A nanobody against ribonuclease VapC

The starting design is a nanobody modelled against a largely helical face of ribonuclease VapC from Aquificaceae. Nothing here is measured: all structures and outcomes are computed predictions.

Target: MKLLDTGVLLEFFSGSEEEVDRIDALFRDMEKQKEKLLVTEEVITEVVYFLEEVYGWEREVVGDVVSTILMDSLFSVENREVIQNAVKTYLRTRLSFMDCLKGAKAKKRKVKEVISYNRRFEKAGFRLVRP

Starting design: QVQLQESGGGLEQAGDSLRLSCAASGLNFSYHAMGWFRQAPGKEREFVAYISARTGFSYYTNSVKGRFTISRDNAKNTVYLQMNSLKPEDTAVYYCARIARITRNITESDVHYWGQGTQVTVSS

The predicted pose of the binder on its target:
Amino acid sequence: MKLLDTGVLLEFFSGSEEEVDRIDALFRDMEKQKEKLLVTEEVITEVVYFLEEVYGWEREVVGDVVSTILMDSLFSVENREVIQNAVKTYLRTRLSFMDCLKGAKAKKRKVKEVISYNRRFEKAGFRLVRP
Amino acid sequence: QVQLQESGGGLEQAGDSLRLSCAASGLNFSYHAMGWFRQAPGKEREFVAYISARTGFSYYTNSVKGRFTISRDNAKNTVYLQMNSLKPEDTAVYYCARIARITRNITESDVHYWGQGTQVTVSS
Repeated sequence: MKLLDTGVLLEFFSGSEEEVDRIDALFRDMEKQKEKLLVTEEVITEVVYFLEEVYGWEREVVGDVVSTILMDSLFSVENREVIQNAVKTYLRTRLSFMDCLKGAKAKKRKVKEVISYNRRFEKAGFRLVRP
Repeated sequence: QVQLQESGGGLEQAGDSLRLSCAASGLNFSYHAMGWFRQAPGKEREFVAYISARTGFSYYTNSVKGRFTISRDNAKNTVYLQMNSLKPEDTAVYYCARIARITRNITESDVHYWGQGTQVTVSS
């Protein structure tokens, strides 16, 4: 198993023709070797940040990128279930991906209340407790 | 080597329907957004539609919205364009495209790979 870094995923989805071709070939070689690529939670959050905030991609497309990473057996995604649930909330609401991730982790622990200034957490099914 | 091969073009009458297909090889098809562009005589190549890799999110240029439907079959490495209610203004060479960047205003500079194109001609 090899660690897959953020920059490689960003180039794969948004890079130059030549760089995308190199990464495509690398991924095919990994599949042929039956090698898995570790994608940590941090890498997912950084990919989302850059696509959304730096590259200005639409939320629906960013969610599709994360779904693509989640659905392929080449990628060993850390906290897969949590990230899957975060993407569903992200596509349904106007919460940031980080807030969706917080919410998904909280729900996994059966937490129903949030102390927050962000009323959008109610759209994710939390009862808001404002300081 | 990436290859995109369009098929299904032809001569149609206004109001008719036509389905274009694009077979892709040499790439990890299910990882990439795919789209269609077209080039009318004397005009620049313009965006028509795209479809996302996994969730099936699609987007259309205003002039085809409601008439055209983009779809894909990742098991067959194929993207389709169903064109209903054809108009003479739809007359163009249609190009399959592997799209690198999905922004609010998709242009030719956002495409990595092009097909060879298939002619669609719509008579009144």

Numbering is sequential along each chain. The binder's CDR1 meets target Phe12, Asp24 and Asp72, CDR2 gathers around Asp64, and CDR3 reaches Glu58, Val61 and the stretch from Gly15 to Asp21. Every edit is to the binder, and each design is built from and compared with the best so far, called the working design.

1. S30D/S52G/T55Y/R101P is predicted to diminish binding. Binder Ser52 and Thr55 originally hydrogen-bond to target Asp64, while Ser30 and Arg101 only graze the target. The variant has no reliable placement, so its contacts are unknown. Tyrosine may be too bulky to replace the threonine, though any of the edits could contribute.

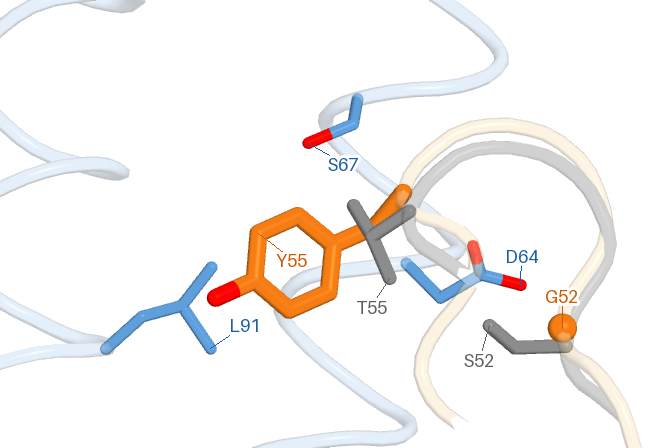
T55Y and S52G near target Asp64 and Ser67, with old side chains gray, new ones orange and target residues blue. Each close-up shows one of several predicted models, with close polar atoms joined by dashes; only those that persist from model to model count as bonds in the text.

2. Y31D/R54V/F57S/R104Y is a much poorer predicted binder, with no dependable pose. It removes the Tyr31 ring from target Phe12, Phe27 and Phe75, the Phe57 ring from Glu60 and Val61, and the Arg104 salt bridge to Glu58. Asp31 would also bring negative charge near target Asp72, a plausible source of repulsion.

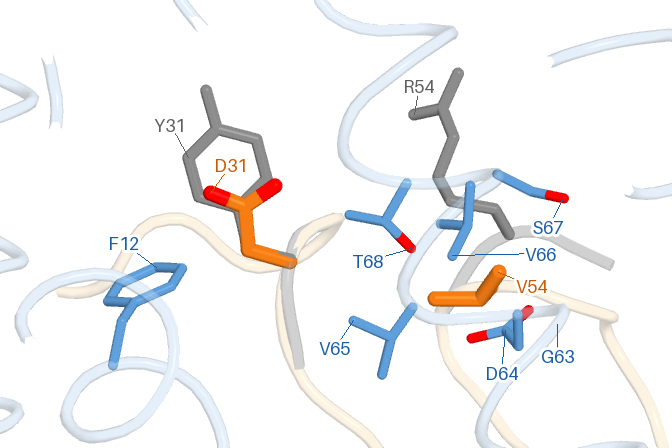
Y31D and R54V laid onto the earlier pose, near target Phe12, Asp64 and Thr68.

3. G26S/R98P is expected to reduce affinity sharply. Binder Gly26 and Arg98 merely brush target Arg28 and Val20, so the old contacts do not explain why the variant cannot be placed reliably. Proline may distort the base of CDR3.

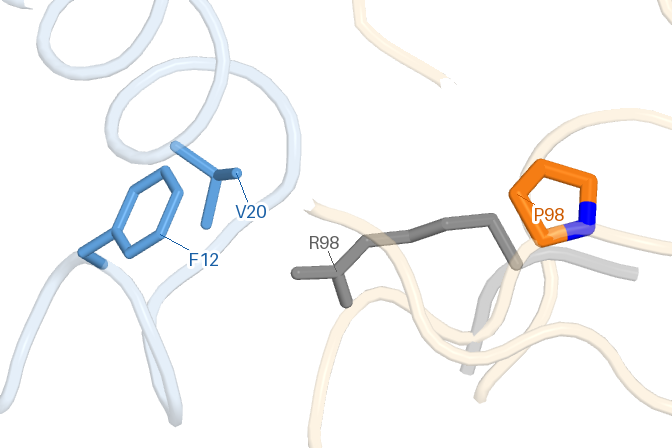
R98P with target Phe12 and Val20.

4. G26Y/Y31W/R98A/H112K is predicted to be very harmful, and its position on the target is uncertain. Beforehand, Tyr31 hydrogen-bonds to target Asp72, and His112 to the backbone of Gly15 and Glu17. Larger or more flexible replacements may fit poorly, but the effects cannot be separated.

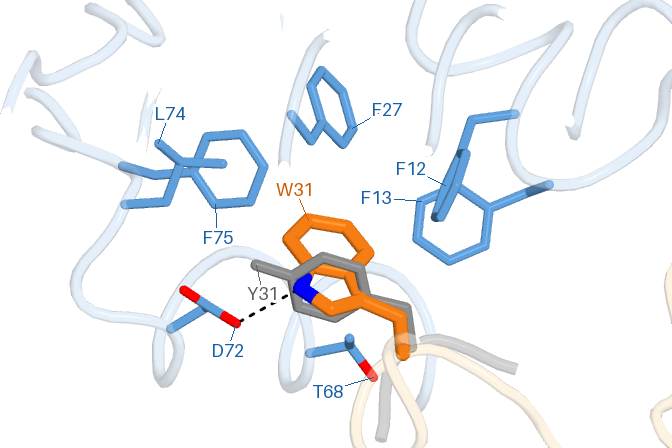
Y31W among target Phe12, Phe27, Asp72 and Phe75.

5. A53E/H112F is predicted to diminish binding greatly, leaving no trustworthy pose. Binder Ala53 bonds through its backbone to target Asp64, so glutamate here could bring like charges together. Phenylalanine keeps a ring at position 112 but cannot make histidine's side-chain hydrogen bonds.

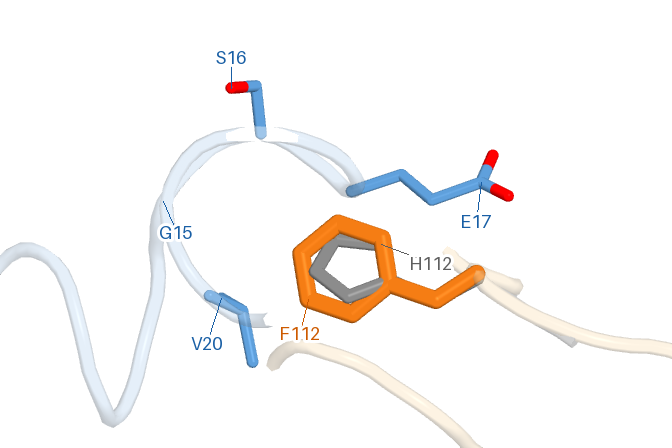
H112F laid onto the earlier pose, beside target Gly15, Ser16, Glu17 and Val20.

6. F57Y is a better predicted binder and becomes the working design. Tyrosine lies against target Glu60 and Val61, just as phenylalanine does. Its hydroxyl may suit this partly polar surface, although no new contact explains the gain.

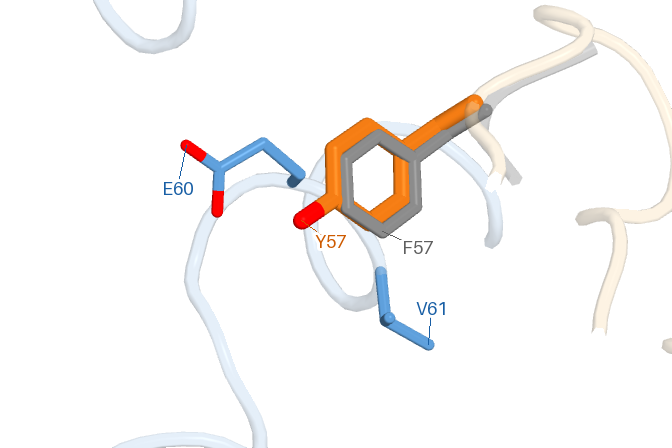
F57Y against target Glu60 and Val61.

7. R54Q/I102V is predicted to boost binding, and both edits are carried forward. Gln54 keeps the backbone bond to target Asp64 and the contact with Thr68, while touching Ser67 in place of Met71. Val102 rests on Val61 as isoleucine does. Binder Leu27 and Asn28 each lose a hydrogen bond, and the contacts leave the benefit unexplained.

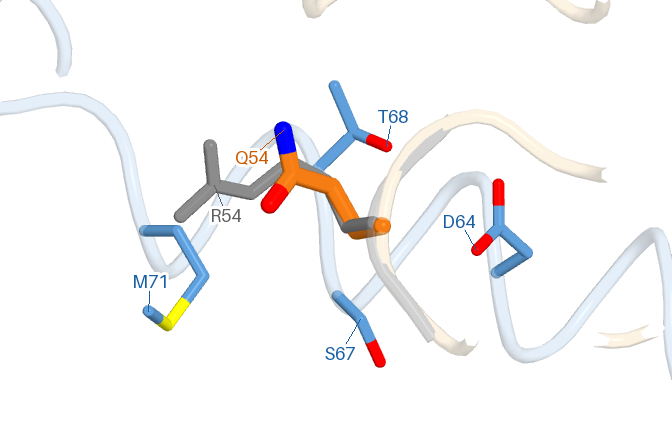
R54Q beside target Asp64, Ser67, Thr68 and Met71.

8. G26S/S52H/T55V is expected to reduce affinity severely, and no convincing pose emerges. In the working design, Gly26 bonds through its backbone to target Arg28, while Ser52 and Thr55 bond to Asp64. Valine lacks threonine's hydroxyl, and histidine may crowd the aspartate.

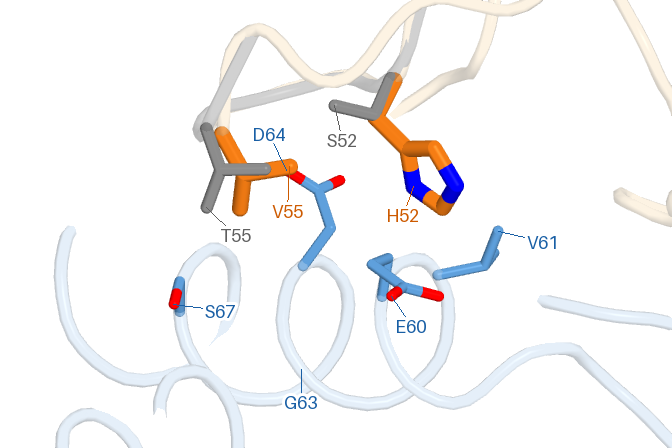
T55V and S52H laid onto the earlier pose, around target Val61, Asp64 and Ser67.

9. Y31E/A53P is a far poorer predicted binder, whose placement is unresolved. Glutamate replaces the ring on target Phe12 with an acid near Asp72. Proline lacks the amide hydrogen that Ala53 presumably donates to Asp64. Either could account for the loss.

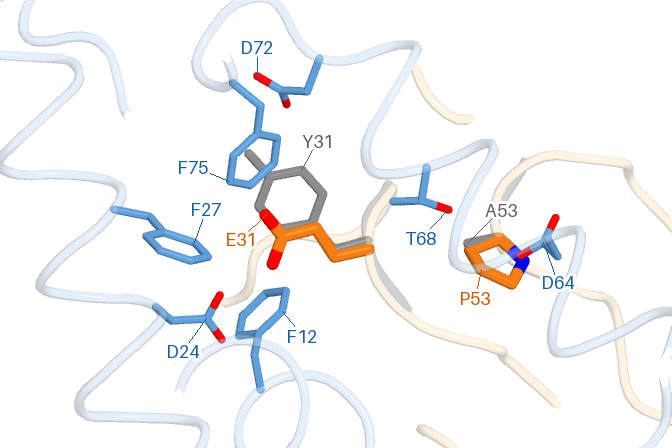
Y31E and A53P laid onto the earlier pose, near target Phe12, Asp64 and Asp72.

10. Y31W/T55S/R104Y/Y113F is predicted to be very harmful. Trp31 keeps the bond to target Asp72 and adds contact with Phe27 and Leu74, but Ser55 retains only its hydrogen bonds to Asp64, without the packing. Tyr104 rests on Glu58 with no salt bridge, Phe113 loses the hydrogen bond to Asp21, and binder Asn28 leaves Asp24. These scattered losses may outweigh the larger ring's reach.

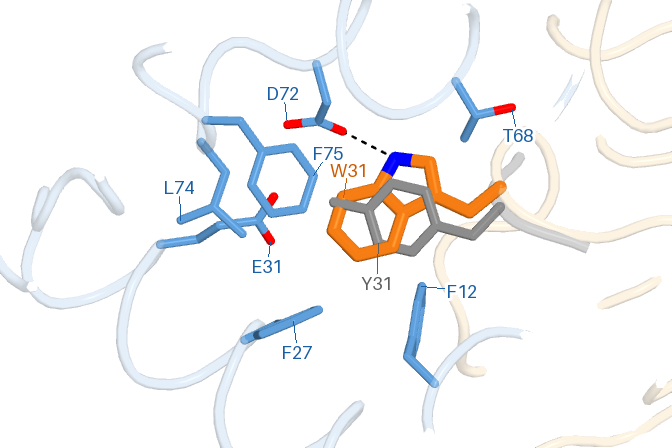
Y31W near target Phe12, Phe27, Asp72 and Leu74.

11. S30W/R98K is expected to reduce affinity. Where Ser30 grazes target Thr68, tryptophan lies against Met71 and Asp72. Lys98, like arginine, only skims Val20. The contacts offer no clear cause, and added contact alone does not ensure a better prediction.

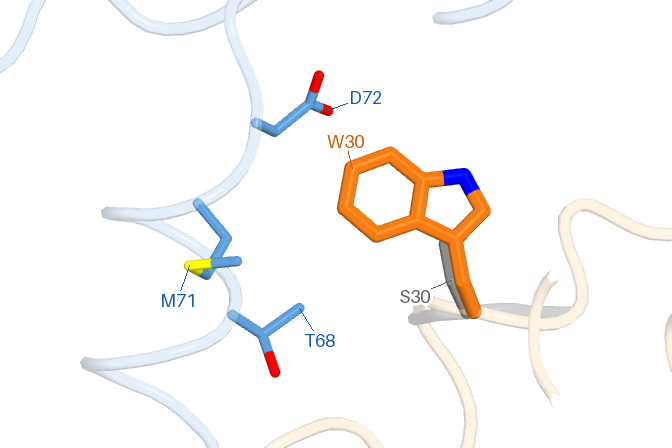
S30W near target Thr68, Met71 and Asp72.

12. Y57E is predicted to diminish binding markedly. Unlike tyrosine, glutamate touches target Glu60 without reaching Val61, and small gains at binder Asn28, Tyr31 and His112 do not compensate. This single edit suggests that the site favors a ring over the valine and disfavors an acid beside Glu60.

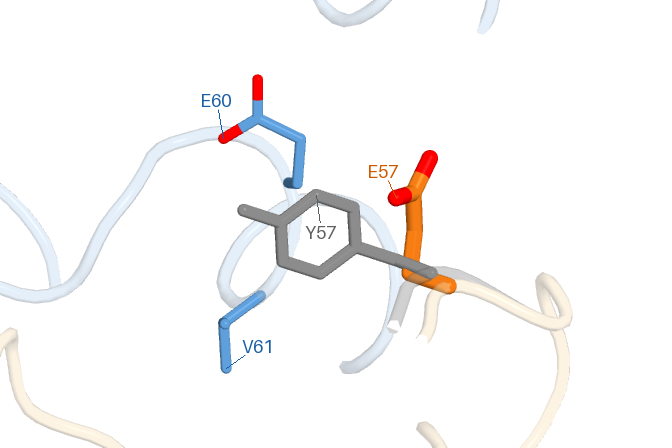
Y57E beside target Glu60 and Val61.

13. S52A/R104K/H112D is a much poorer predicted binder, lacking a credible pose. Alanine gives up the hydroxyl that bonds to target Asp64, while lysine preserves the charge facing Glu58. Aspartate replaces a histidine that bonds to Gly15 and lies against Glu17, where it may be repelled.

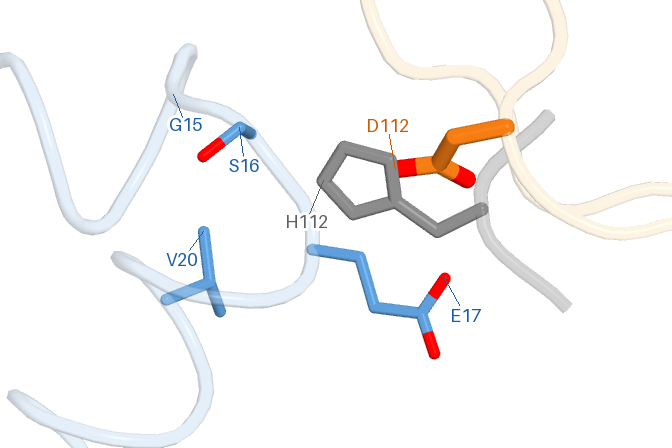
H112D near target Gly15, Ser16, Glu17 and Val20.

14. A33T/S52A/R104G is expected to enhance affinity and becomes the working design. Ala52 still touches target Asp64, so the serine's hydrogen bond is dispensable here. Thr33 newly grazes Val61, and Gly104 exchanges the Glu58 salt bridge for a backbone hydrogen bond. Binder Val102 gains a backbone bond to Glu58 and contact with Trp57, and Tyr50 reaches Val61, although His112 leaves Val20. Glycine may let CDR3 settle closer, but no edit is isolated.

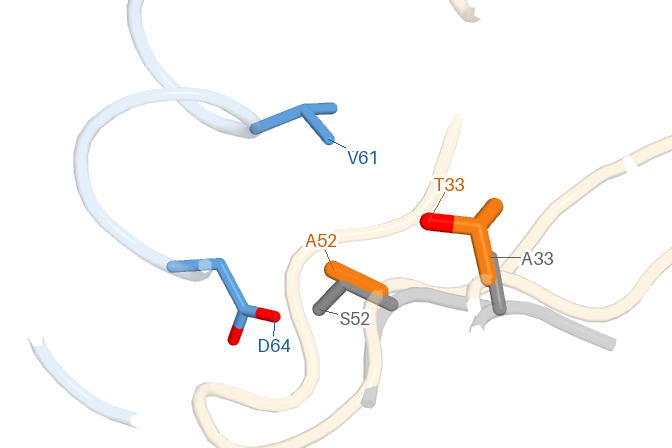
S52A and A33T near target Val61 and Asp64.

15. N28T/S58A/I99L/V111A is predicted to boost binding strongly, and all its edits are kept. Thr28 retains asparagine's hydrogen bond to target Asp24 and adds both a bond and packing with Arg28. Leu99 newly brushes Phe13, while Ala58 and Ala111, like their predecessors, make no steady contact. Binder Tyr31 also bonds to target Arg28, and Arg98 to the backbone of Phe13 and Gly15, as His112 loses its Gly15 bond. This wider network plausibly underlies the combined gain.

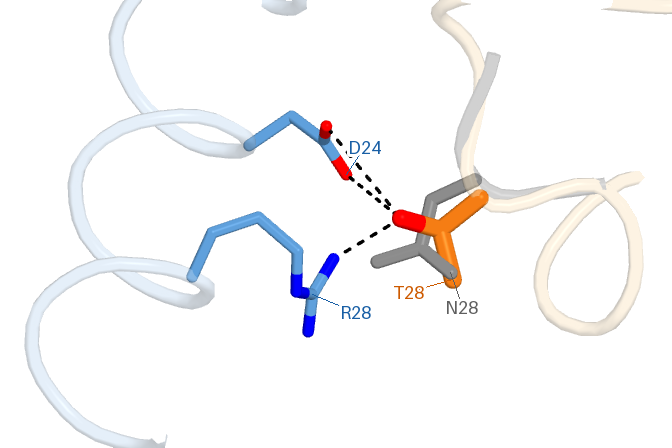
N28T with target Asp24 and Arg28.

Design 15 is the best overall, a far better predicted binder than the start, with a confidently modelled interface.

Its sequence: QVQLQESGGGLEQAGDSLRLSCAASGLTFSYHTMGWFRQAPGKEREFVAYIAAQTGYAYYTNSVKGRFTISRDNAKNTVYLQMNSLKPEDTAVYYCARLARVTGNITESDAHYWGQGTQVTVSS

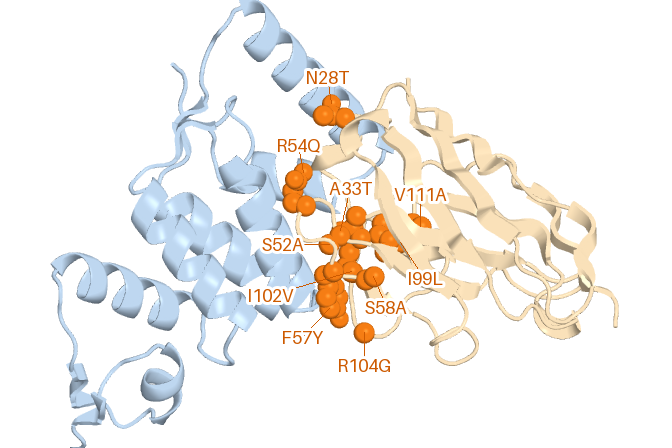
The final complex, with the target pale blue, the binder pale orange and side chains that differ from the start as orange spheres.

The predictions favor aromatic rings on this target's hydrophobic patches and hydrogen bonds around its acids. Binder Tyr31 covers target Phe12 and bonds to Arg28 and Asp72, while Tyr57, the only individually demonstrated improvement, covers Glu60 and Val61. Target Asp64 is best met by the backbone of binder positions 53 to 55, with threonine at 55 and a small residue at 52. A compact polar Thr28 bridges target Asp24 and Arg28. In CDR3, Val102 and Gly104 offer their backbone to Glu58, Arg98 bonds to the backbone of Phe13 and Gly15, His112 rests on Ser16 and Glu17, and Tyr113 bonds to Asp21. The predictions disfavor an acid at binder position 57. Less certainly, because these edits come in groups, they also disfavor acids at 31, 53 and 112, proline at 53 or 98, and bulky residues at 52 or 55.